Our target is a bacterial KTSC domain-containing protein, with this sequence: MPHVESSMMTAVCYDAALRELEITFATGRVYVYGDVPAEIYAALLAAPSKGEYFNAAIRDAFPTRRTR

Our starting nanobody, numbered sequentially along its chain, is: EVQLVESGGGLVQPGGSLRLSCAASGFDDSYFFSSWVRQAPGKGLEWVAVISRDGSYTDYVDSVKGRFTISRDNAKKSLYLQMNSLRAEDTAVYYCARSRRYDFGGGIPGDAVRGQGTLVTVSS

The two are predicted to dock like this:
Amino acid sequence: MPHVESSMMTAVCYDAALRELEITFATGRVYVYGDVPAEIYAALLAAPSKGEYFNAAIRDAFPTRRTR
Amino acid sequence: EVQLVESGGGLVQPGGSLRLSCAASGFDDSYFFSSWVRQAPGKGLEWVAVISRDGSYTDYVDSVKGRFTISRDNAKKSLYLQMNSLRAEDTAVYYCARSRRYDFGGGIPGDAVRGQGTLVTVSS
Repeated sequence: MPHVESSMMTAVCYDAALRELEITFATGRVYVYGDVPAEIYAALLAAPSKGEYFNAAIRDAFPTRRTR
Repeated sequence: EVQLVESGGGLVQPGGSLRLSCAASGFDDSYFFSSWVRQAPGKGLEWVAVISRDGSYTDYVDSVKGRFTISRDNAKKSLYLQMNSLRAEDTAVYYCARSRRYDFGGGIPGDAVRGQGTLVTVSS
């Protein structure tokens, strides 16, 4: 689980074939979210507050692993 | 294999406009970002603009905001850069690029694929 009361992200990488969204947070931690539809990712990119969108729509909504 | 070919460069006077095009072969949905980067004579590469696959996210380096517009046409597998109000400091070789990764605030992603570039010269 993310230690993420901090939702500030510094980088994203999305693999559409695997439906995997990798997010790098300001803490330096990296998480991969599985089964993320491209439409959720597009909404994250379009959101005026990406941290608020992440907390509302992505955090705890998808299978998650920490890779760093 | 993705191949990228830029076109539309040329000589233009300050205040003029140019539209750059980038044609992609072997388009791959996993390249969610398309970018323009440029290299001025004797300088390193500078990220200029980025657009997401569906066009809903864009960003620009501050020096071109309000003057340059990135756009794409997925049916034609093409990326565009409309450059207005050109200045001498915009003189550079312009490259299109594709990547899966994007670092917020800009930058040239490590996984980027680039074309061979098209020269833009802004001079009286």

Nothing here is measured in an experiment; structures and binding effects alike are computational predictions.

We begin in the binder's CDR3, with F104L: a far worse binder, by prediction. In the starting design, F104 nestles against the target's M9, T10, A11, V12 and K50, and its backbone hydrogen bonds to that of T10. With leucine, the nanobody has no reliable placement on the target. Leucine is still hydrophobic, so the likely loss is the broad, flat ring that spans the gap between the target's strand and helix. The starting design remains the template, our best design so far.

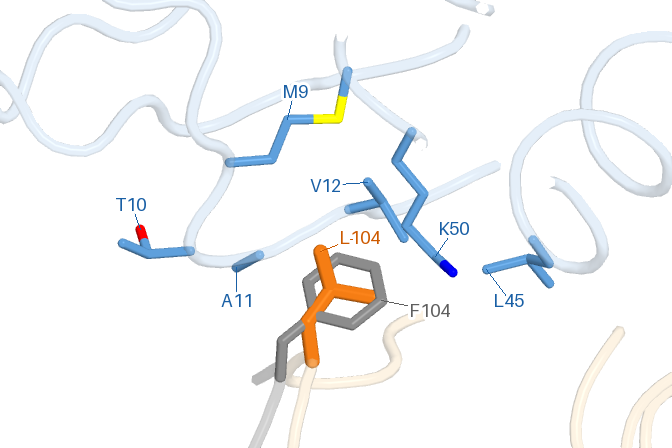
F104L is shown near target residues M9 to V12, L45 and K50, with the old side chain gray, the new one orange and the target's residues blue. The close-ups each come from a single predicted structure, whose polar contacts are dashed; the text goes by what most predictions agree on, which may be fewer bonds.

Given Y102I, in the same loop, the variant is expected to fall short of the template in binding. The binder's Y102 makes a backbone hydrogen bond with V12 in the target's strand, and after the mutation the binding geometry becomes uncertain. Isoleucine has the same backbone groups to offer, so perhaps the side chain helps hold them in position. We keep the tyrosine.

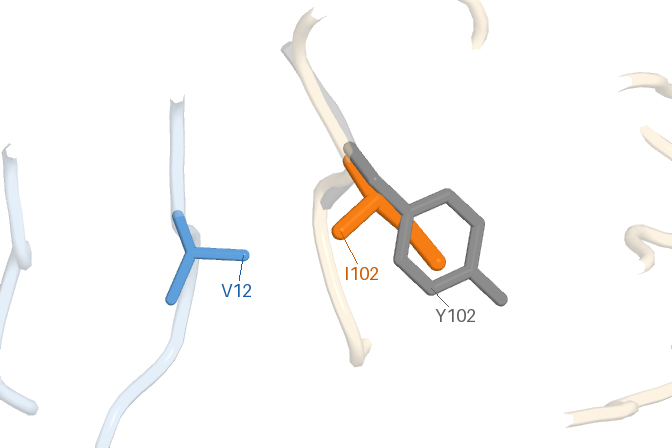
Y102I is shown beside the target's V12.

When S56R is applied in CDR2, binding should strengthen. The serine only grazes A42 and A46 on a target helix, whereas the arginine rests against A46. An alanine offers no charge to pair with, so the gain plausibly comes from the hydrocarbon stretch of the longer side chain meeting a methyl group. This variant becomes the template.

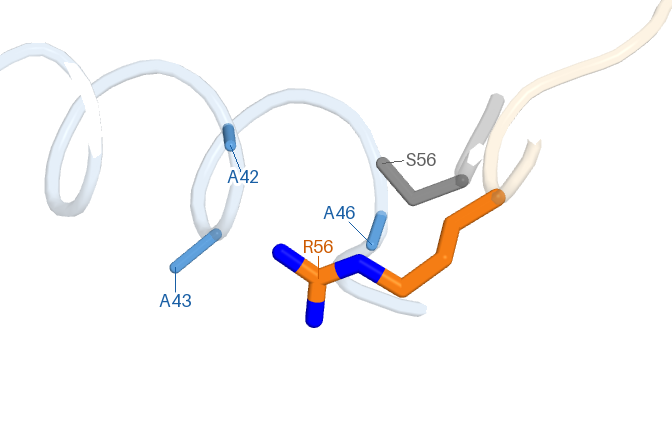
S56R appears with the target's A42, A43 and A46.

Next come R56A, R101L and D103Y together: a better predicted binder. In CDR2, alanine preserves the contact with the target's A46. In CDR3, L101 still lies against the target's C13, although the arginine's salt bridge to target E22 is gone. Y103 settles onto the target's A11, where aspartate only skimmed T10 and A11. Nonpolar contact seems to suit this strand, but we cannot credit any single mutation. All three go into the template.

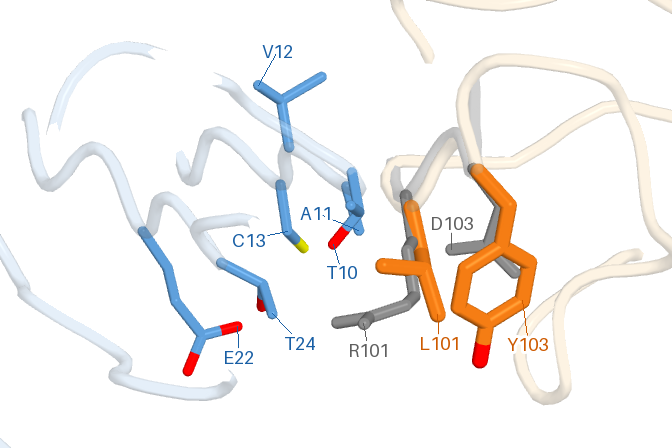
R101L and D103Y appear with target residues T10 to C13, E22 and T24.

Given F32V, Y57N and Y103H, one in each CDR, we expect binding far below the template's. Beforehand, the binder's F32 leans on the target's Y14 and Y41, its Y57 on L45 and K50, and its Y103 on A11. Afterward, no dependable complex emerges. Each mutation shrinks a large aromatic side chain, which probably strips away useful surface, though their effects cannot be separated here. None is carried forward.

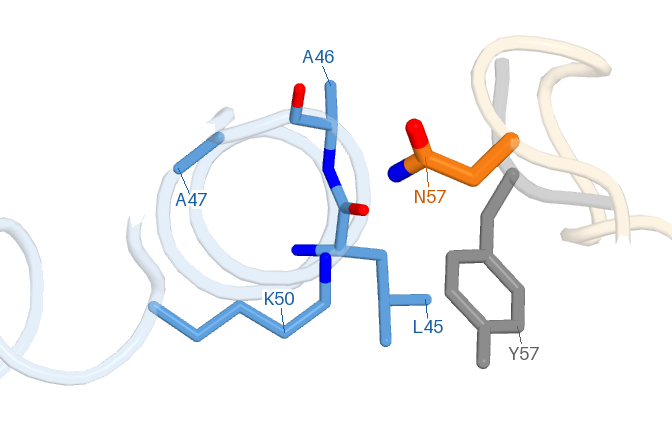
Y57N is shown near the target's L45, A46, A47 and K50, with the variant laid onto the earlier design's pose.

When F104L is applied to the current template, the predicted hold on the target weakens sharply. The phenylalanine again reaches from the target's M9 through V12 across to K50, and the leucine variant again cannot be placed with confidence. The gains made elsewhere apparently do not make up for this ring, so F104 stays.

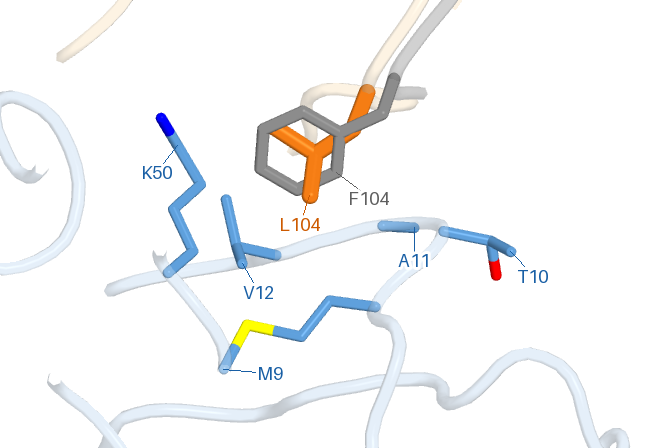
F104L is seen among the target's M9, T10, A11, V12 and K50.

Now R100Y, in CDR3: a much poorer binder in the prediction. The arginine only brushes the target's V12, C13, Y14 and Y41, yet the tyrosine variant finds no convincing fit. Such light contacts do not explain so large a loss. Arginine's charge or flexibility may support the shape of the loop, and we leave it in place.

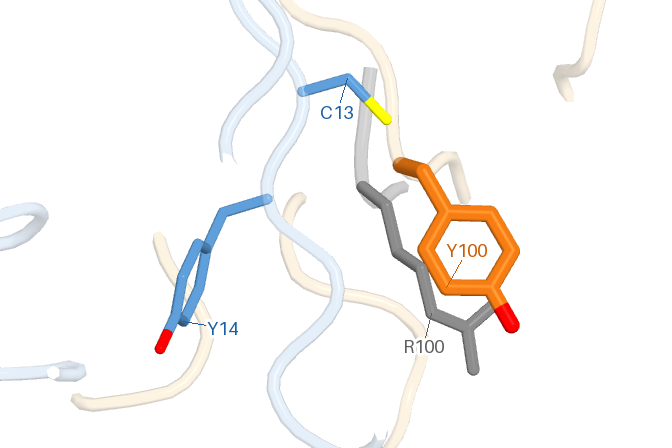
R100Y is shown next to the target's C13 and Y14.

Given F32M, in CDR1, the variant is expected to bind far less well than the template. The binder's F32 sits against Y14 in the target's strand and Y41 in its helix; with methionine, the arrangement of the complex is unresolved. A flexible chain is probably a poor substitute for a rigid ring among these aromatic neighbours. The template is unchanged.

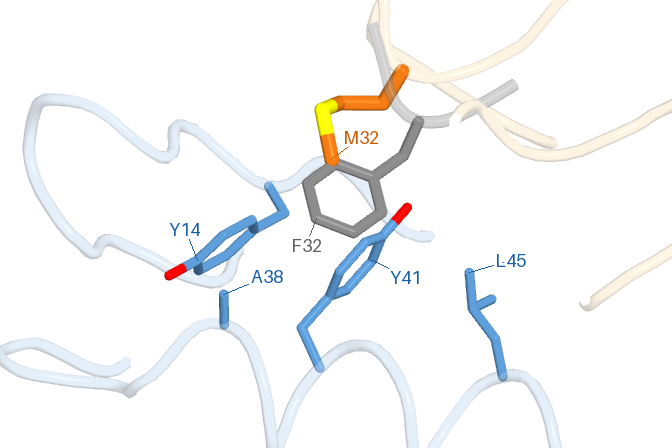
F32M appears among the target's Y14, A38, Y41 and L45.

When Y102T is applied, binding should weaken greatly. The template has its backbone hydrogen bond from this position to the target's V12, while the threonine variant yields no trustworthy structure of the pair. Threonine is generally comfortable in strands, so a liking for extended backbone seems not to be enough here. We stay with Y102.

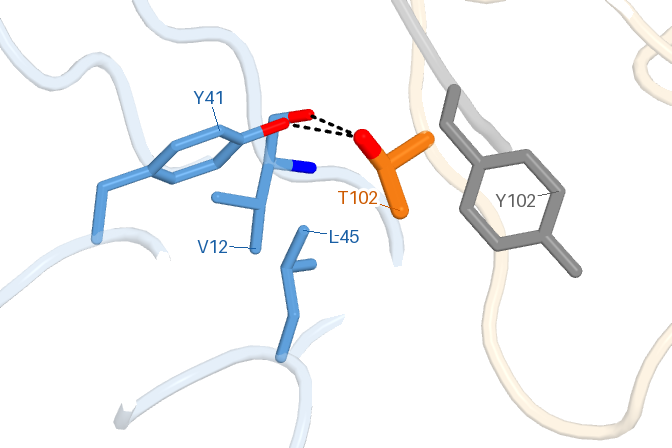
Y102T is drawn with the target's V12, Y41 and L45.

The next step combines Y57Q, L101Y and Y102M: a far weaker predicted binder. These positions supply the template's contacts with the target's L45 and K50, with C13, and with the backbone of V12, respectively. We cannot tell where their replacements would sit. Lost rings at 57 and 102 or added bulk at 101 could each be responsible, and we drop all three.

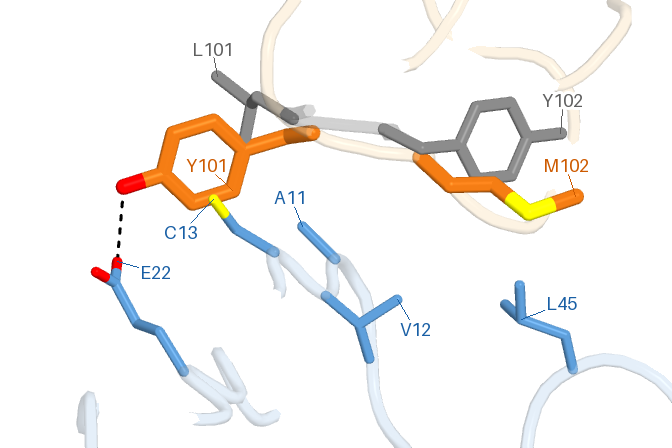
L101Y and Y102M are shown with target residues A11 to C13, E22 and L45.

Given S30V and F33Y in CDR1, with R100V in CDR3, expected binding falls well short of the template's. The binder's F33 presses on the target's V12, Y41 and L45, while its S30 and R100 touch the target only lightly. The variant has no clear binding mode. A new hydroxyl at 33 might be unwelcome in that hydrophobic patch, but either valine could also be at fault. The template stands.

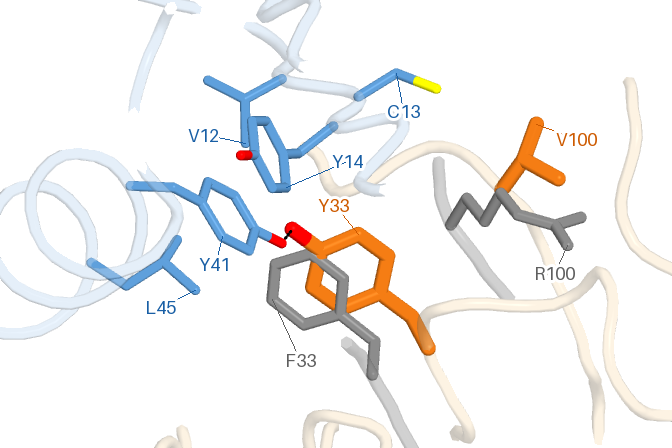
F33Y and R100V are shown with target residues V12 to Y14, Y41 and L45.

When Y102I is applied to this template, binding should weaken. This time we can inspect the complex, and the backbone hydrogen bond to the target's V12 survives. The changes lie elsewhere: the binder's F32 loses target Y14, its F33 loses target V12, and its F32 and F104 both pick up target L45. That suggests the side chain at 102 influences how the surrounding rings are seated. We pass over the isoleucine.

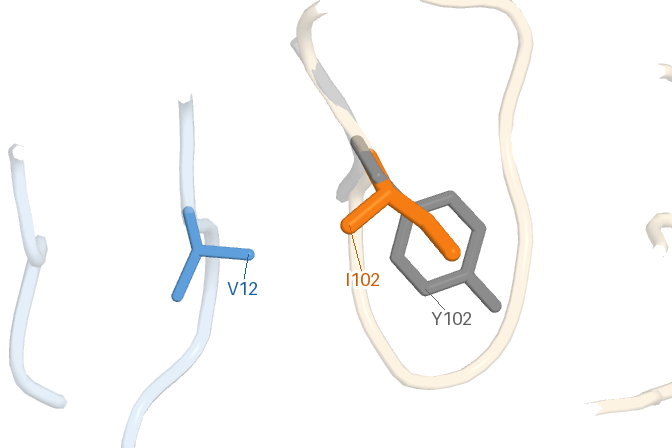
Y102I is drawn alongside the target's V12.

Then Y102F: a worse binder, as computed. Only the hydroxyl is removed, and the backbone still bonds to the target's V12, so the contacts do not account for the decline. The hydroxyl may help organize the loop or favor a partly exposed location. Tyrosine remains in the template.

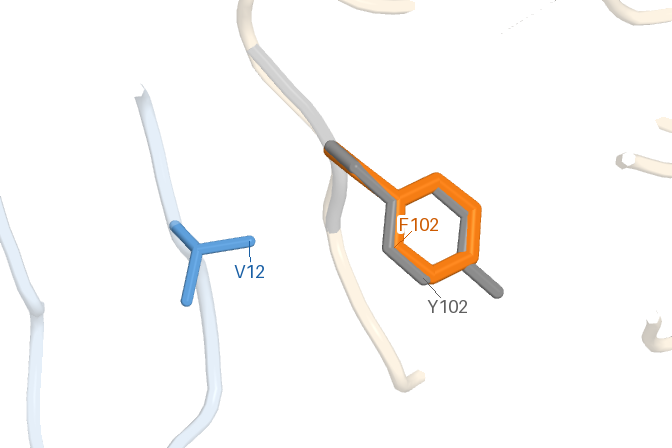
Y102F is shown beside the target's V12.

Given G110S, farther along CDR3, the variant is expected to surpass the template in binding. Neither glycine nor serine has a consistent contact with the target, so the interface offers no direct explanation. Serine allows the backbone less freedom, which might steady the loop in a useful shape. We take this variant as the template.

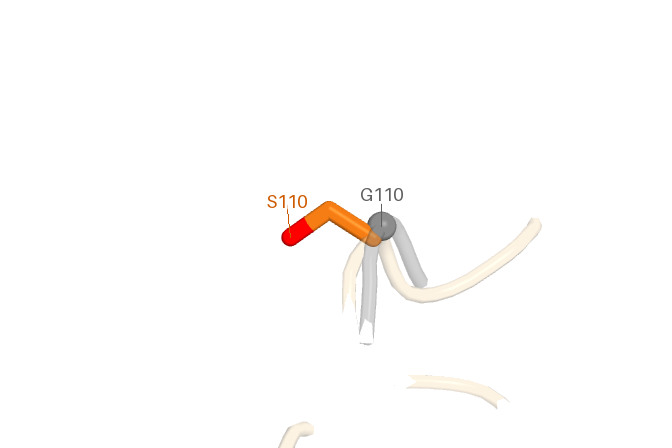
G110S is shown with no target residue close enough to be drawn.

When Y57L, L101W and Y103W are applied together, binding should drop steeply. In the template, Y57 covers the target's helical L45 and K50, while L101 and Y103 meet C13 and A11 on its strand. The variant settles into no reliable orientation. Two tryptophans may crowd the strand, or leucine may cover the helix poorly; this step cannot tell us which. We keep none of them.

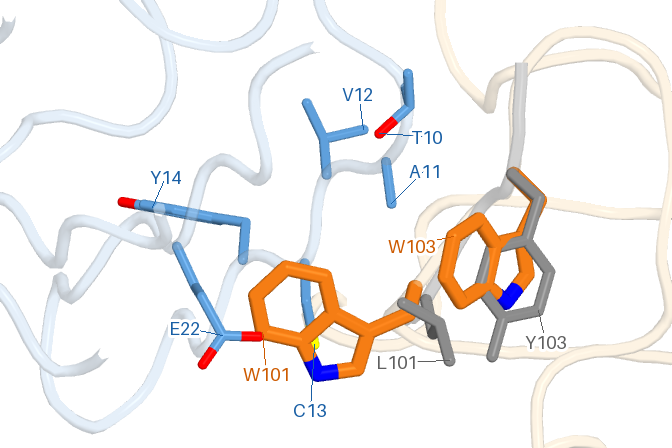
L101W and Y103W appear near target residues T10 to Y14 and E22, with the variant laid onto the earlier design's pose.

Back in CDR1, S30T: a much worse binder, by prediction. Serine lightly touches the target's Y14 and A16, and threonine just as lightly touches Y14 and A17. Over in CDR2, the binder's A56 also loses its contact with target A46. The extra methyl group may shift how the nanobody sits, though these modest changes hardly explain the size of the loss. We retain S30.

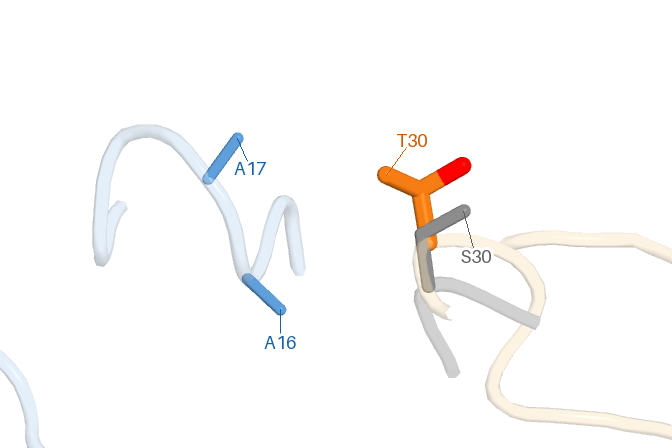
S30T is seen near the target's A16 and A17.

Given F32M, now on the template carrying S110, predicted binding falls far behind. Methionine keeps the contact with the target's Y41 but gives up Y14. The binder's A56 also comes away from target A46, and its L101 from target C13. By bridging the two tyrosines, the phenylalanine may help seat the whole interface, and we keep it.

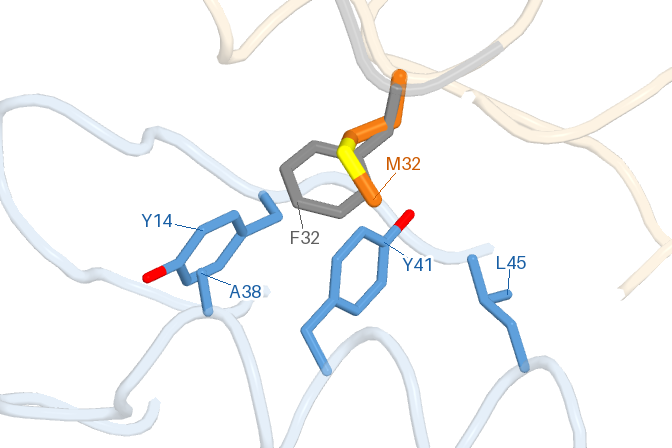
F32M is drawn with the target's Y14, A38, Y41 and L45.

Our best design therefore carries S56A, R101L, D103Y and G110S. It is predicted to bind far better than the starting nanobody, with moderate confidence in the modelled interface.

Here is its sequence: EVQLVESGGGLVQPGGSLRLSCAASGFDDSYFFSSWVRQAPGKGLEWVAVISRDGAYTDYVDSVKGRFTISRDNAKKSLYLQMNSLRAEDTAVYYCARSRLYYFGGGIPSDAVRGQGTLVTVSS

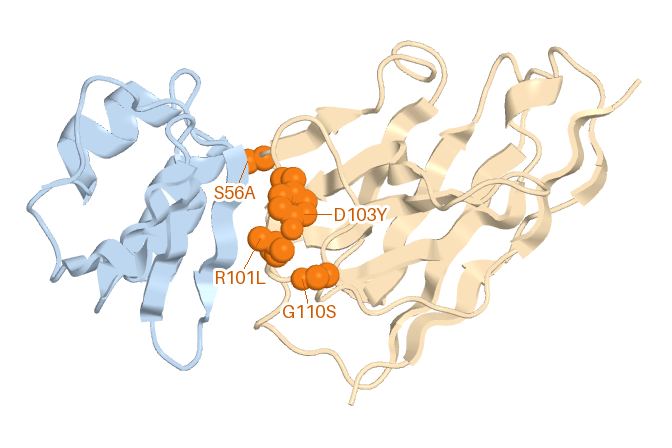
The whole final complex is shown with the target pale blue, the binder pale orange and the side chains that differ from the start as orange spheres.

So what does this target want from a binder? The predictions favor a largely aromatic surface laid across its strand and the neighbouring helices. The binder's F32 bridges target Y14 and Y41, and its F104 spans target M9 to V12 and K50; both want the ring, and the hydrophobic chains tried in their place do much worse. The binder's F33 covers target V12, Y41 and L45, and its Y57 covers L45 and K50, although we see these two changed only in combinations.

Along the strand, the favored design has backbone hydrogen bonds from binder positions 102 and 104 to target V12 and T10, with tyrosine preferred at 102 even over phenylalanine. Leucine at 101, tyrosine at 103 and alanine at 56 are favored as a group, meeting the target's small C13, A11 and A46. Away from the interface, serine is preferred to glycine at binder position 110.

The predictions argue against trading away the interface rings, and against the tested combinations that put a large aromatic at 101. They also warn us against treating a light contact as a free position: the binder's S30 and R100 scarcely reach the target, yet S30T and R100Y each bring a large loss in predicted binding.